# Fitting an antibody to glycine cleavage system H protein

This site on glycine cleavage system H protein poses a mixed chemical problem: an exposed tryptophan and small hydrophobic side chains lie among lysines and acidic residues. A binder must cover the greasy surface while accommodating both kinds of charge.

Target sequence: MGVVRGCEVPEDLLYNIDNNVWIRKESDGTATVGLTSYACSLAGQIVSYTPKKVGKAVKKDKSCATVESGKWVGPAKTPVSGEVVATNDAVAAKPGLINEDPYGEGWLVKIKPDDWDGETGDLKTGGDALAAFEAKMDSDGFGGC

Starting antibody Fv: VH: QVQLQQSRAELARPGASVKMSCKASGYSFALYDIQWVKQRPGQALEWIGYILPVLDMWKNNQKFKDKATLTADKSSSTAYMQLSSLTSDDSAVYYCAREGKTDHYWGQGTTLTVSS VL: DIVLTQSPAILSVTPGDSVSLSCRASQSVGTKLHWYQQRSHESPRLLITYATTLASGIPSRFSGNGSGTDFTLNINSVETEDFGMYFCQQVKGGIYTFGGGTKLEIK

The structures and binding effects described here may be plausible, but all are computed rather than measured. Antibody residues carry VH or VL and are numbered sequentially along each chain; all others belong to the target. Each variant makes one swap in the incumbent, the best design so far.

## 1. Tyrosine in place of VH Lys59

Q: VH Lys59, in CDR-H2, forms a salt bridge with Glu68 and rests against Lys71. True or false: the tyrosine variant is predicted to outperform the incumbent.

A: False, it would underperform. No reliable pose emerges. Tyrosine is uncharged, so losing the salt bridge is a likely cause.

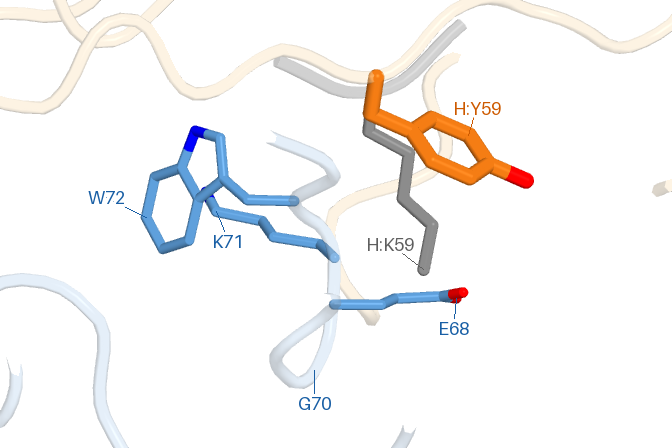
Tyrosine in place of VH Lys59 near Glu68 and Lys71, with the old side chain gray, the new one orange and target residues blue. The close-ups each come from a single predicted structure, whose polar contacts are dashed; the text counts only contacts that most of the models share.

## 2. Arginine in place of VH Ala30

Q: VH Ala30, in CDR-H1, sits against Asp140. Is arginine predicted to be harmful or helpful to the complex?

A: Harmful. The variant's placement is uncertain, but arginine may be too long for this spot despite the neighboring acid.

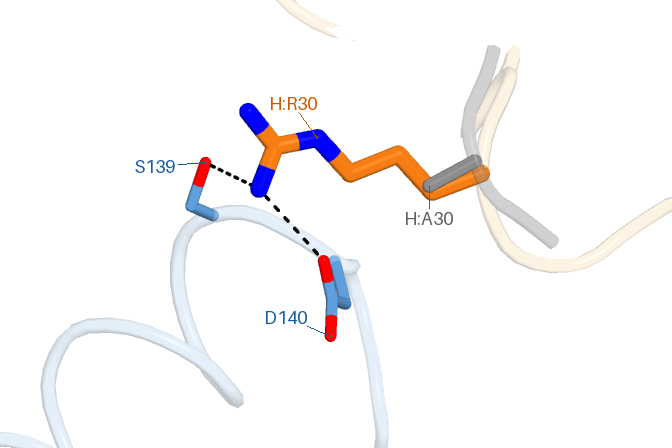
Arginine in place of VH Ala30, with Ser139 and Asp140.

## 3. Phenylalanine in place of VH Leu31

Q: VH Leu31, in CDR-H1, nestles against Asp140, Gly141 and Phe142. Is predicted binding impaired by phenylalanine?

A: Yes, impaired. The complex cannot be modelled with confidence. A flat ring may fit poorly where branched leucine sits.

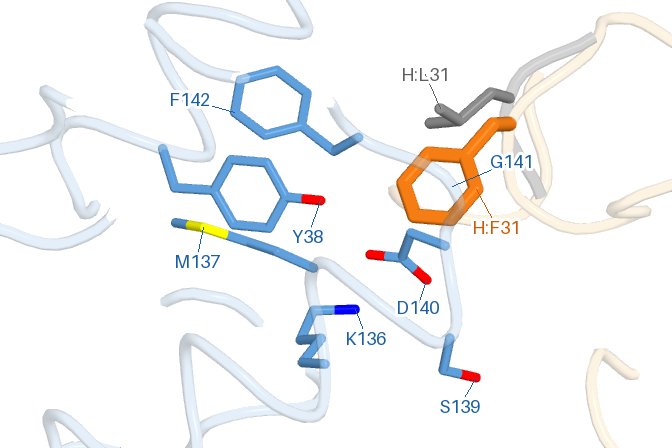
Phenylalanine in place of VH Leu31, overlaid on the earlier design's pose near Asp140, Gly141 and Phe142.

## 4. Glutamate in place of VH Met57

Q: VH Met57, in CDR-H2, lies across Trp72, Val73 and Gly74. Any predicted binding benefit from glutamate?

A: None; it is a liability. No dependable pose results, perhaps because a carboxylate is costly to bury against this largely nonpolar stretch.

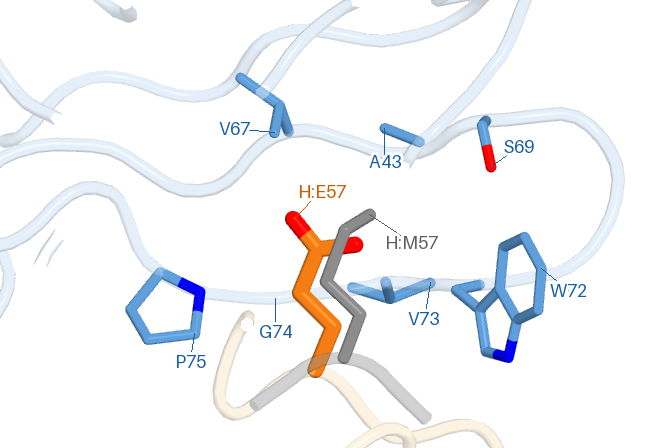
Glutamate in place of VH Met57, overlaid on the earlier design's pose near Trp72, Val73 and Gly74.

## 5. Alanine in place of VH Ser28

Q: VH Ser28, in CDR-H1, only grazes Asp140 and Gly141. Does alanine make a better or a worse predicted binder?

A: A better binder, and the new incumbent. Alanine brushes the same residues just as lightly, so the contacts do not explain the gain.

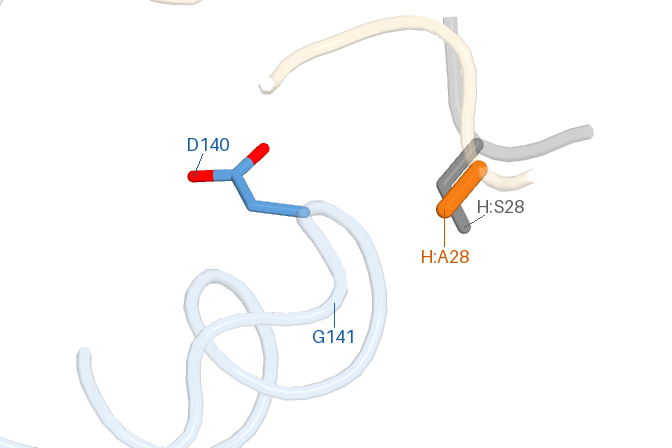
Alanine in place of VH Ser28, with Asp140 and Gly141.

## 6. Aspartate in place of VL Gly94

Q: VL Gly94, in CDR-L3, has no persistent target contact. True or false: the aspartate variant is expected to beat the incumbent.

A: False, it would fall behind. Its pose is unresolved and the contacts offer no explanation, though the loop may need glycine's flexibility.

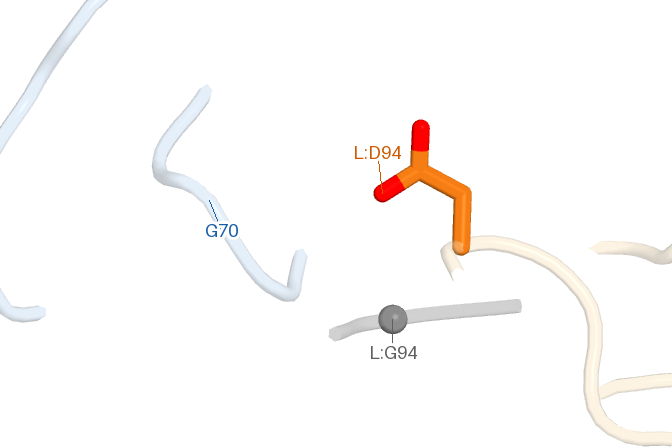
Aspartate in place of VL Gly94, with Gly70.

## 7. Methionine in place of VH Leu31

Q: VH Leu31 touches Asp140, Gly141 and Phe142. Is methionine harmful or helpful to the modelled complex?

A: Harmful, and no trustworthy pose emerges. Methionine and phenylalanine are both hydrophobic, which suggests that leucine's shape matters too.

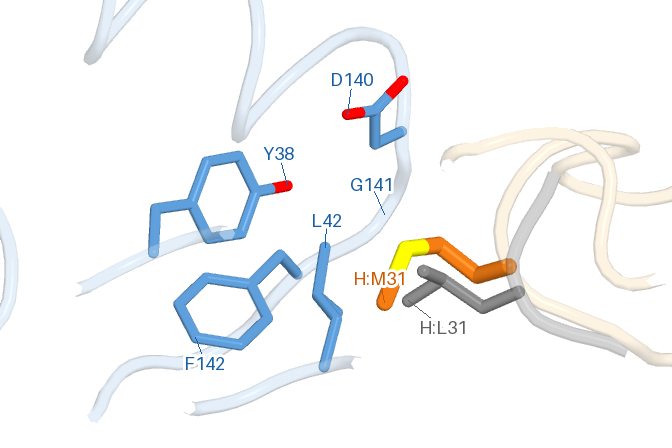
Methionine in place of VH Leu31, with Leu42, Asp140, Gly141 and Phe142.

## 8. Arginine in place of VH Tyr50

Q: VH Tyr50, in CDR-H2, hydrogen-bonds to the Lys71 backbone and leans on Lys71 and Trp72. Is predicted binding impaired by arginine?

A: Not at all; it is greatly enhanced, and this variant becomes the incumbent. Arginine keeps all those contacts. Elsewhere, VH Leu31 gains Leu42 and VH Leu55 gains Asn20, while VH Asp33 loses its salt bridge with Lys71. Arginine's guanidinium suits both a backbone carbonyl and a tryptophan ring, which may help seat the surrounding loops.

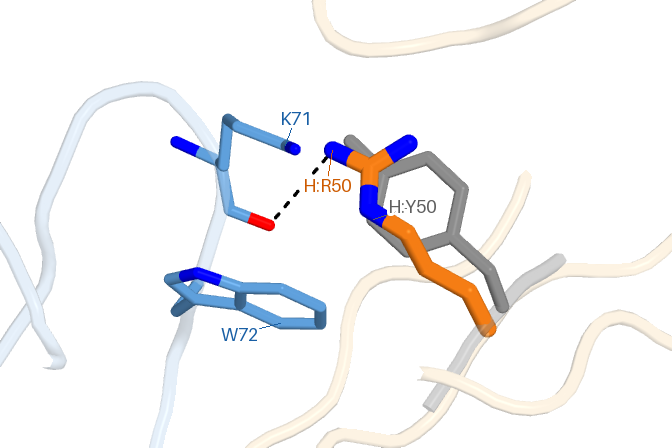
Arginine in place of VH Tyr50, with Lys71 and Trp72.

## 9. Tyrosine in place of VH Lys59

Q: With VH Arg50 present, VH Lys59 still pairs with Glu68 and touches Lys71. Any predicted benefit from tyrosine in this setting?

A: None; it is a severe liability. The pose is again uncertain, consistent with a continuing need for the salt bridge.

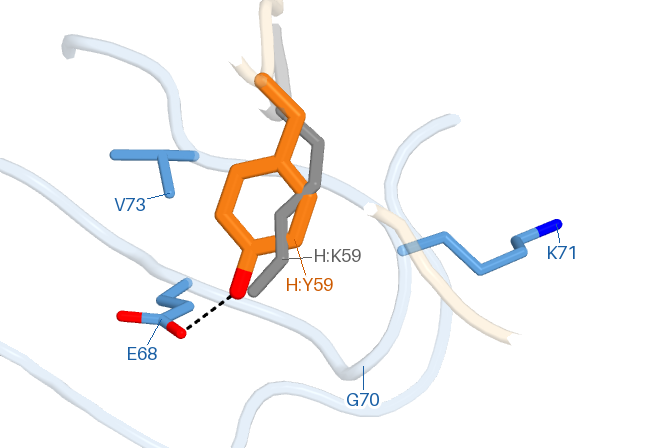
Tyrosine in place of VH Lys59, with Glu68, Gly70, Lys71 and Val73.

## 10. Glutamate in place of VL Lys32

Q: VL Lys32, in CDR-L1, makes no lasting contact with the target. Does glutamate make a better or a worse predicted binder?

A: A better binder, which takes over as incumbent. Glutamate makes no lasting contact either, so any effect of reversing the charge is presumably indirect.

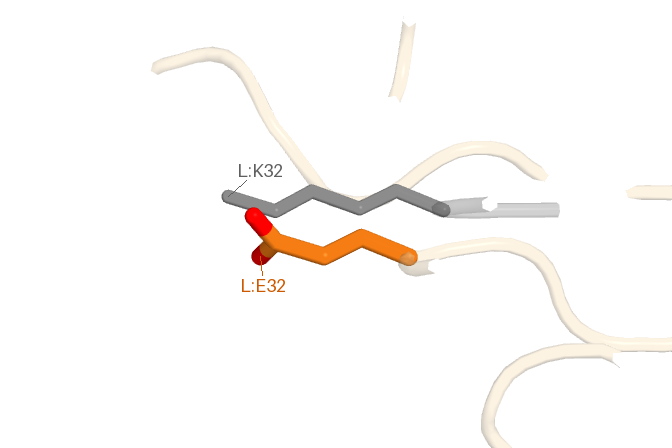
Glutamate in place of VL Lys32, with no target residue close enough to be drawn.

## 11. Phenylalanine in place of VH Leu31

Q: VH Leu31 now meets Leu42 as well as Asp140, Gly141 and Phe142. True or false: the phenylalanine variant is predicted to outperform this incumbent.

A: False, it would do far worse. The ring keeps the other contacts but loses Gly141, while VH Val54 picks up Asp140. Leucine probably follows the contour of this loop more closely.

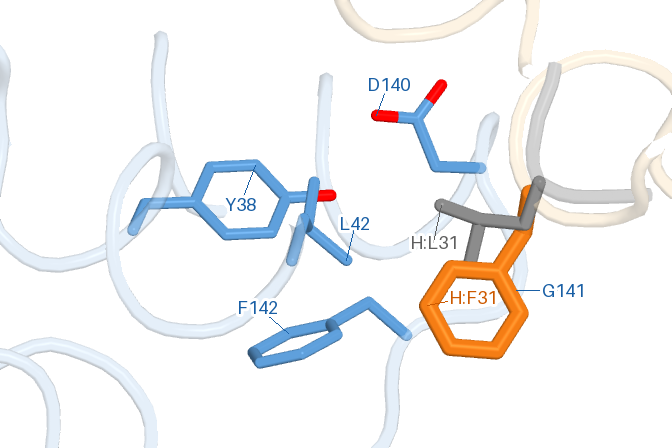
Phenylalanine in place of VH Leu31, with Leu42, Asp140, Gly141 and Phe142.

## 12. Isoleucine in place of VH Trp58

Q: VH Trp58, in CDR-H2, touches Val73 and shares a backbone-to-backbone hydrogen bond with it. Is isoleucine predicted to be harmful or helpful?

A: Very harmful, with no convincing pose. Isoleucine has the same backbone groups, so the tryptophan side chain may hold the loop in position for that bond.

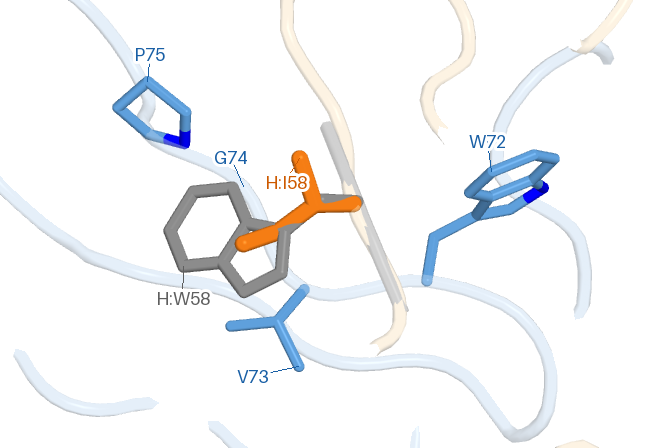
Isoleucine in place of VH Trp58, with Trp72, Val73, Gly74 and Pro75.

## 13. Lysine in place of VH Asp33

Q: VH Asp33, in CDR-H1, rests against Trp72. Is predicted binding impaired by lysine?

A: Yes, severely. Lysine still touches Trp72, and VL Val91 gains a backbone hydrogen bond to Lys71. These contacts do not account for the drop, but another positive charge near VH Arg50 and Lys71 may bring repulsion.

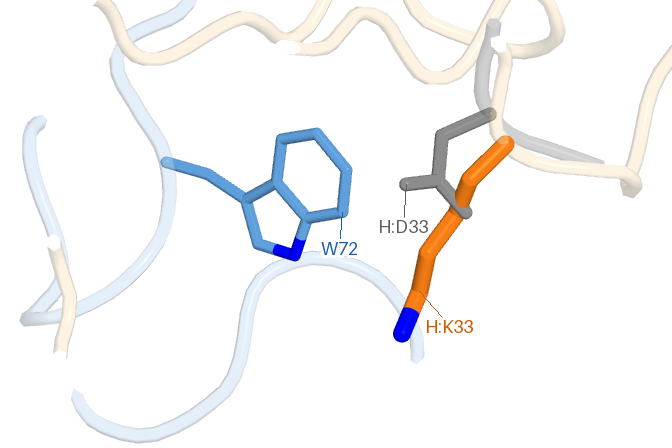
Lysine in place of VH Asp33, with Trp72.

## 14. Arginine in place of VH Ala30

Q: VH Ala30 still abuts Asp140. Any predicted benefit from arginine in the present incumbent?

A: None; it is a major liability. Arginine keeps the contact and forms a salt bridge with Asp140, but also comes close to Lys136. Repulsion and added bulk probably outweigh the new pairing.

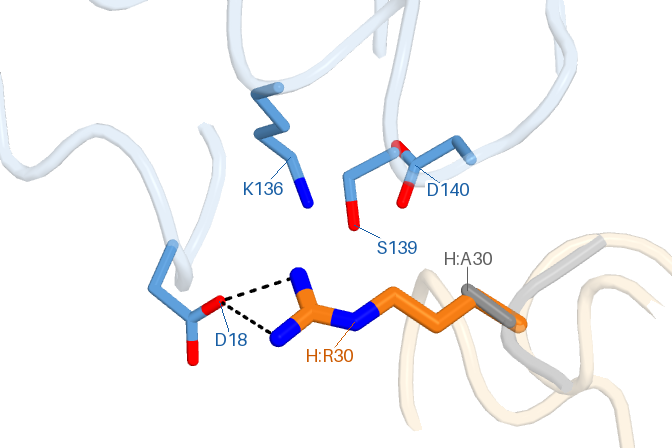
Arginine in place of VH Ala30, with Lys136, Ser139 and Asp140.

## 15. Tyrosine in place of VH Met57

Q: VH Met57 now covers Ala43 along with Trp72, Val73 and Gly74. Does tyrosine make a better or a worse predicted binder?

A: A much worse binder, which cannot be placed reliably. Taken with the glutamate variant, this suggests a need for a side chain that is both nonpolar and pliable.

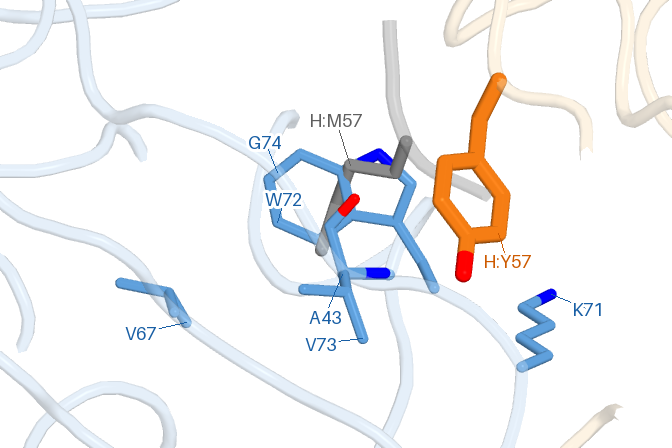
Tyrosine in place of VH Met57, with Ala43, Trp72, Val73 and Gly74.

## 16. Tyrosine in place of VH Val54

Q: VH Val54, in CDR-H2, sits against Leu42. True or false: the tyrosine variant is expected to bind better than the incumbent.

A: False, it would bind far worse. Tyrosine hydrogen-bonds to Asn20 and touches Tyr38, Leu42 and Lys136, while VH Asp56 gains Pro75 and VH Met57 gains Leu42. However, VH Ala30 loses Asp140, and VH Leu55 loses Asn20 and Ala43. The ring seems to win its contacts by displacing its neighbors.

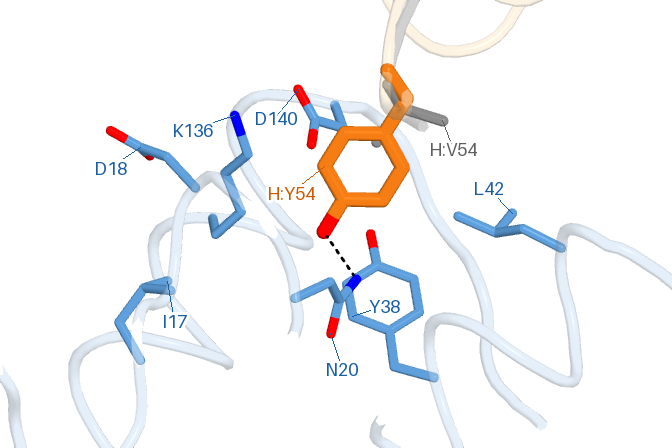
Tyrosine in place of VH Val54, with Asn20, Tyr38, Leu42 and Lys136.

## 17. Lysine in place of VH Val54

Q: VH Val54 has Leu42 as its packing partner. Is lysine harmful or helpful to the modelled complex?

A: Harmful. Lysine touches Tyr38, Leu42 and Asp140, forming a salt bridge with the last, and VH Met57 gains Leu42. Yet VH Ala30 loses Asp140, VH Leu31 loses Gly141 and VH Leu55 loses Ala43. As with tyrosine, a larger side chain appears to unsettle the surrounding fit.

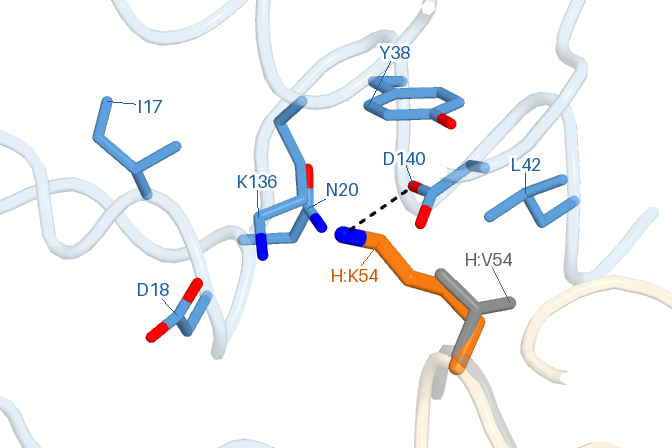
Lysine in place of VH Val54, with Tyr38, Leu42 and Asp140.

## What this target wants

The best design is variant 10, which carries VH Ala28, VH Arg50 and VL Glu32. It is predicted to bind far better than the start, with moderate confidence in the modelled interface.

Final sequence: VH: QVQLQQSRAELARPGASVKMSCKASGYAFALYDIQWVKQRPGQALEWIGRILPVLDMWKNNQKFKDKATLTADKSSSTAYMQLSSLTSDDSAVYYCAREGKTDHYWGQGTTLTVSS VL: DIVLTQSPAILSVTPGDSVSLSCRASQSVGTELHWYQQRSHESPRLLITYATTLASGIPSRFSGNGSGTDFTLNINSVETEDFGMYFCQQVKGGIYTFGGGTKLEIK

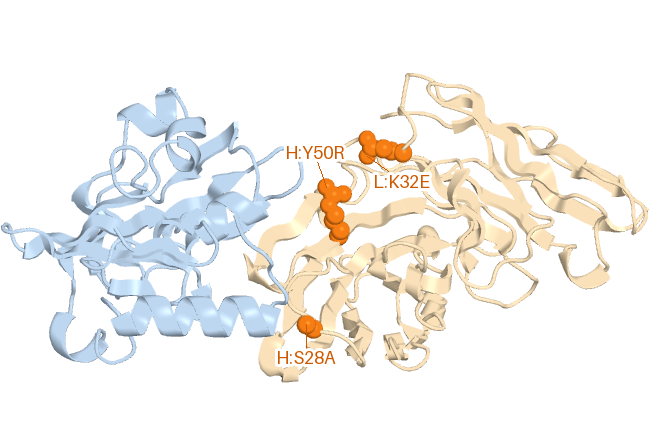
The final complex, with the target pale blue, the binder pale orange and side chains that differ from the start as orange spheres.

In the predictions, CDR-H1 and CDR-H2 carry the interface. Around Lys71 and Trp72, they favor arginine at VH 50 and aspartate over lysine at VH 33. Along the adjoining strand, they favor flexible, nonpolar VH Met57 and large, aromatic VH Trp58, with positive VH Lys59 facing Glu68. Near Leu42 and Asp140, they favor compact aliphatic side chains: VH Ala30, VH Leu31 and VH Val54.

VH Leu52 on Trp72, VH Leu55 by Ala39, Leu42 and Ala43, and the salt bridge from VH Asp56 to Lys77 also form part of the modelled interface, but no swap tests them. At the margins, the predictions prefer VH Ala28, VL Glu32 and VL Gly94, for reasons the contacts leave open.

The predictions disfavor rings at VH 31, 54, 57 and 59, positive charge at VH 30, 33 and 54, and negative charge at VH 57. A new salt bridge or hydrogen bond appears to be a poor trade here when it disturbs existing packing or brings like charges together.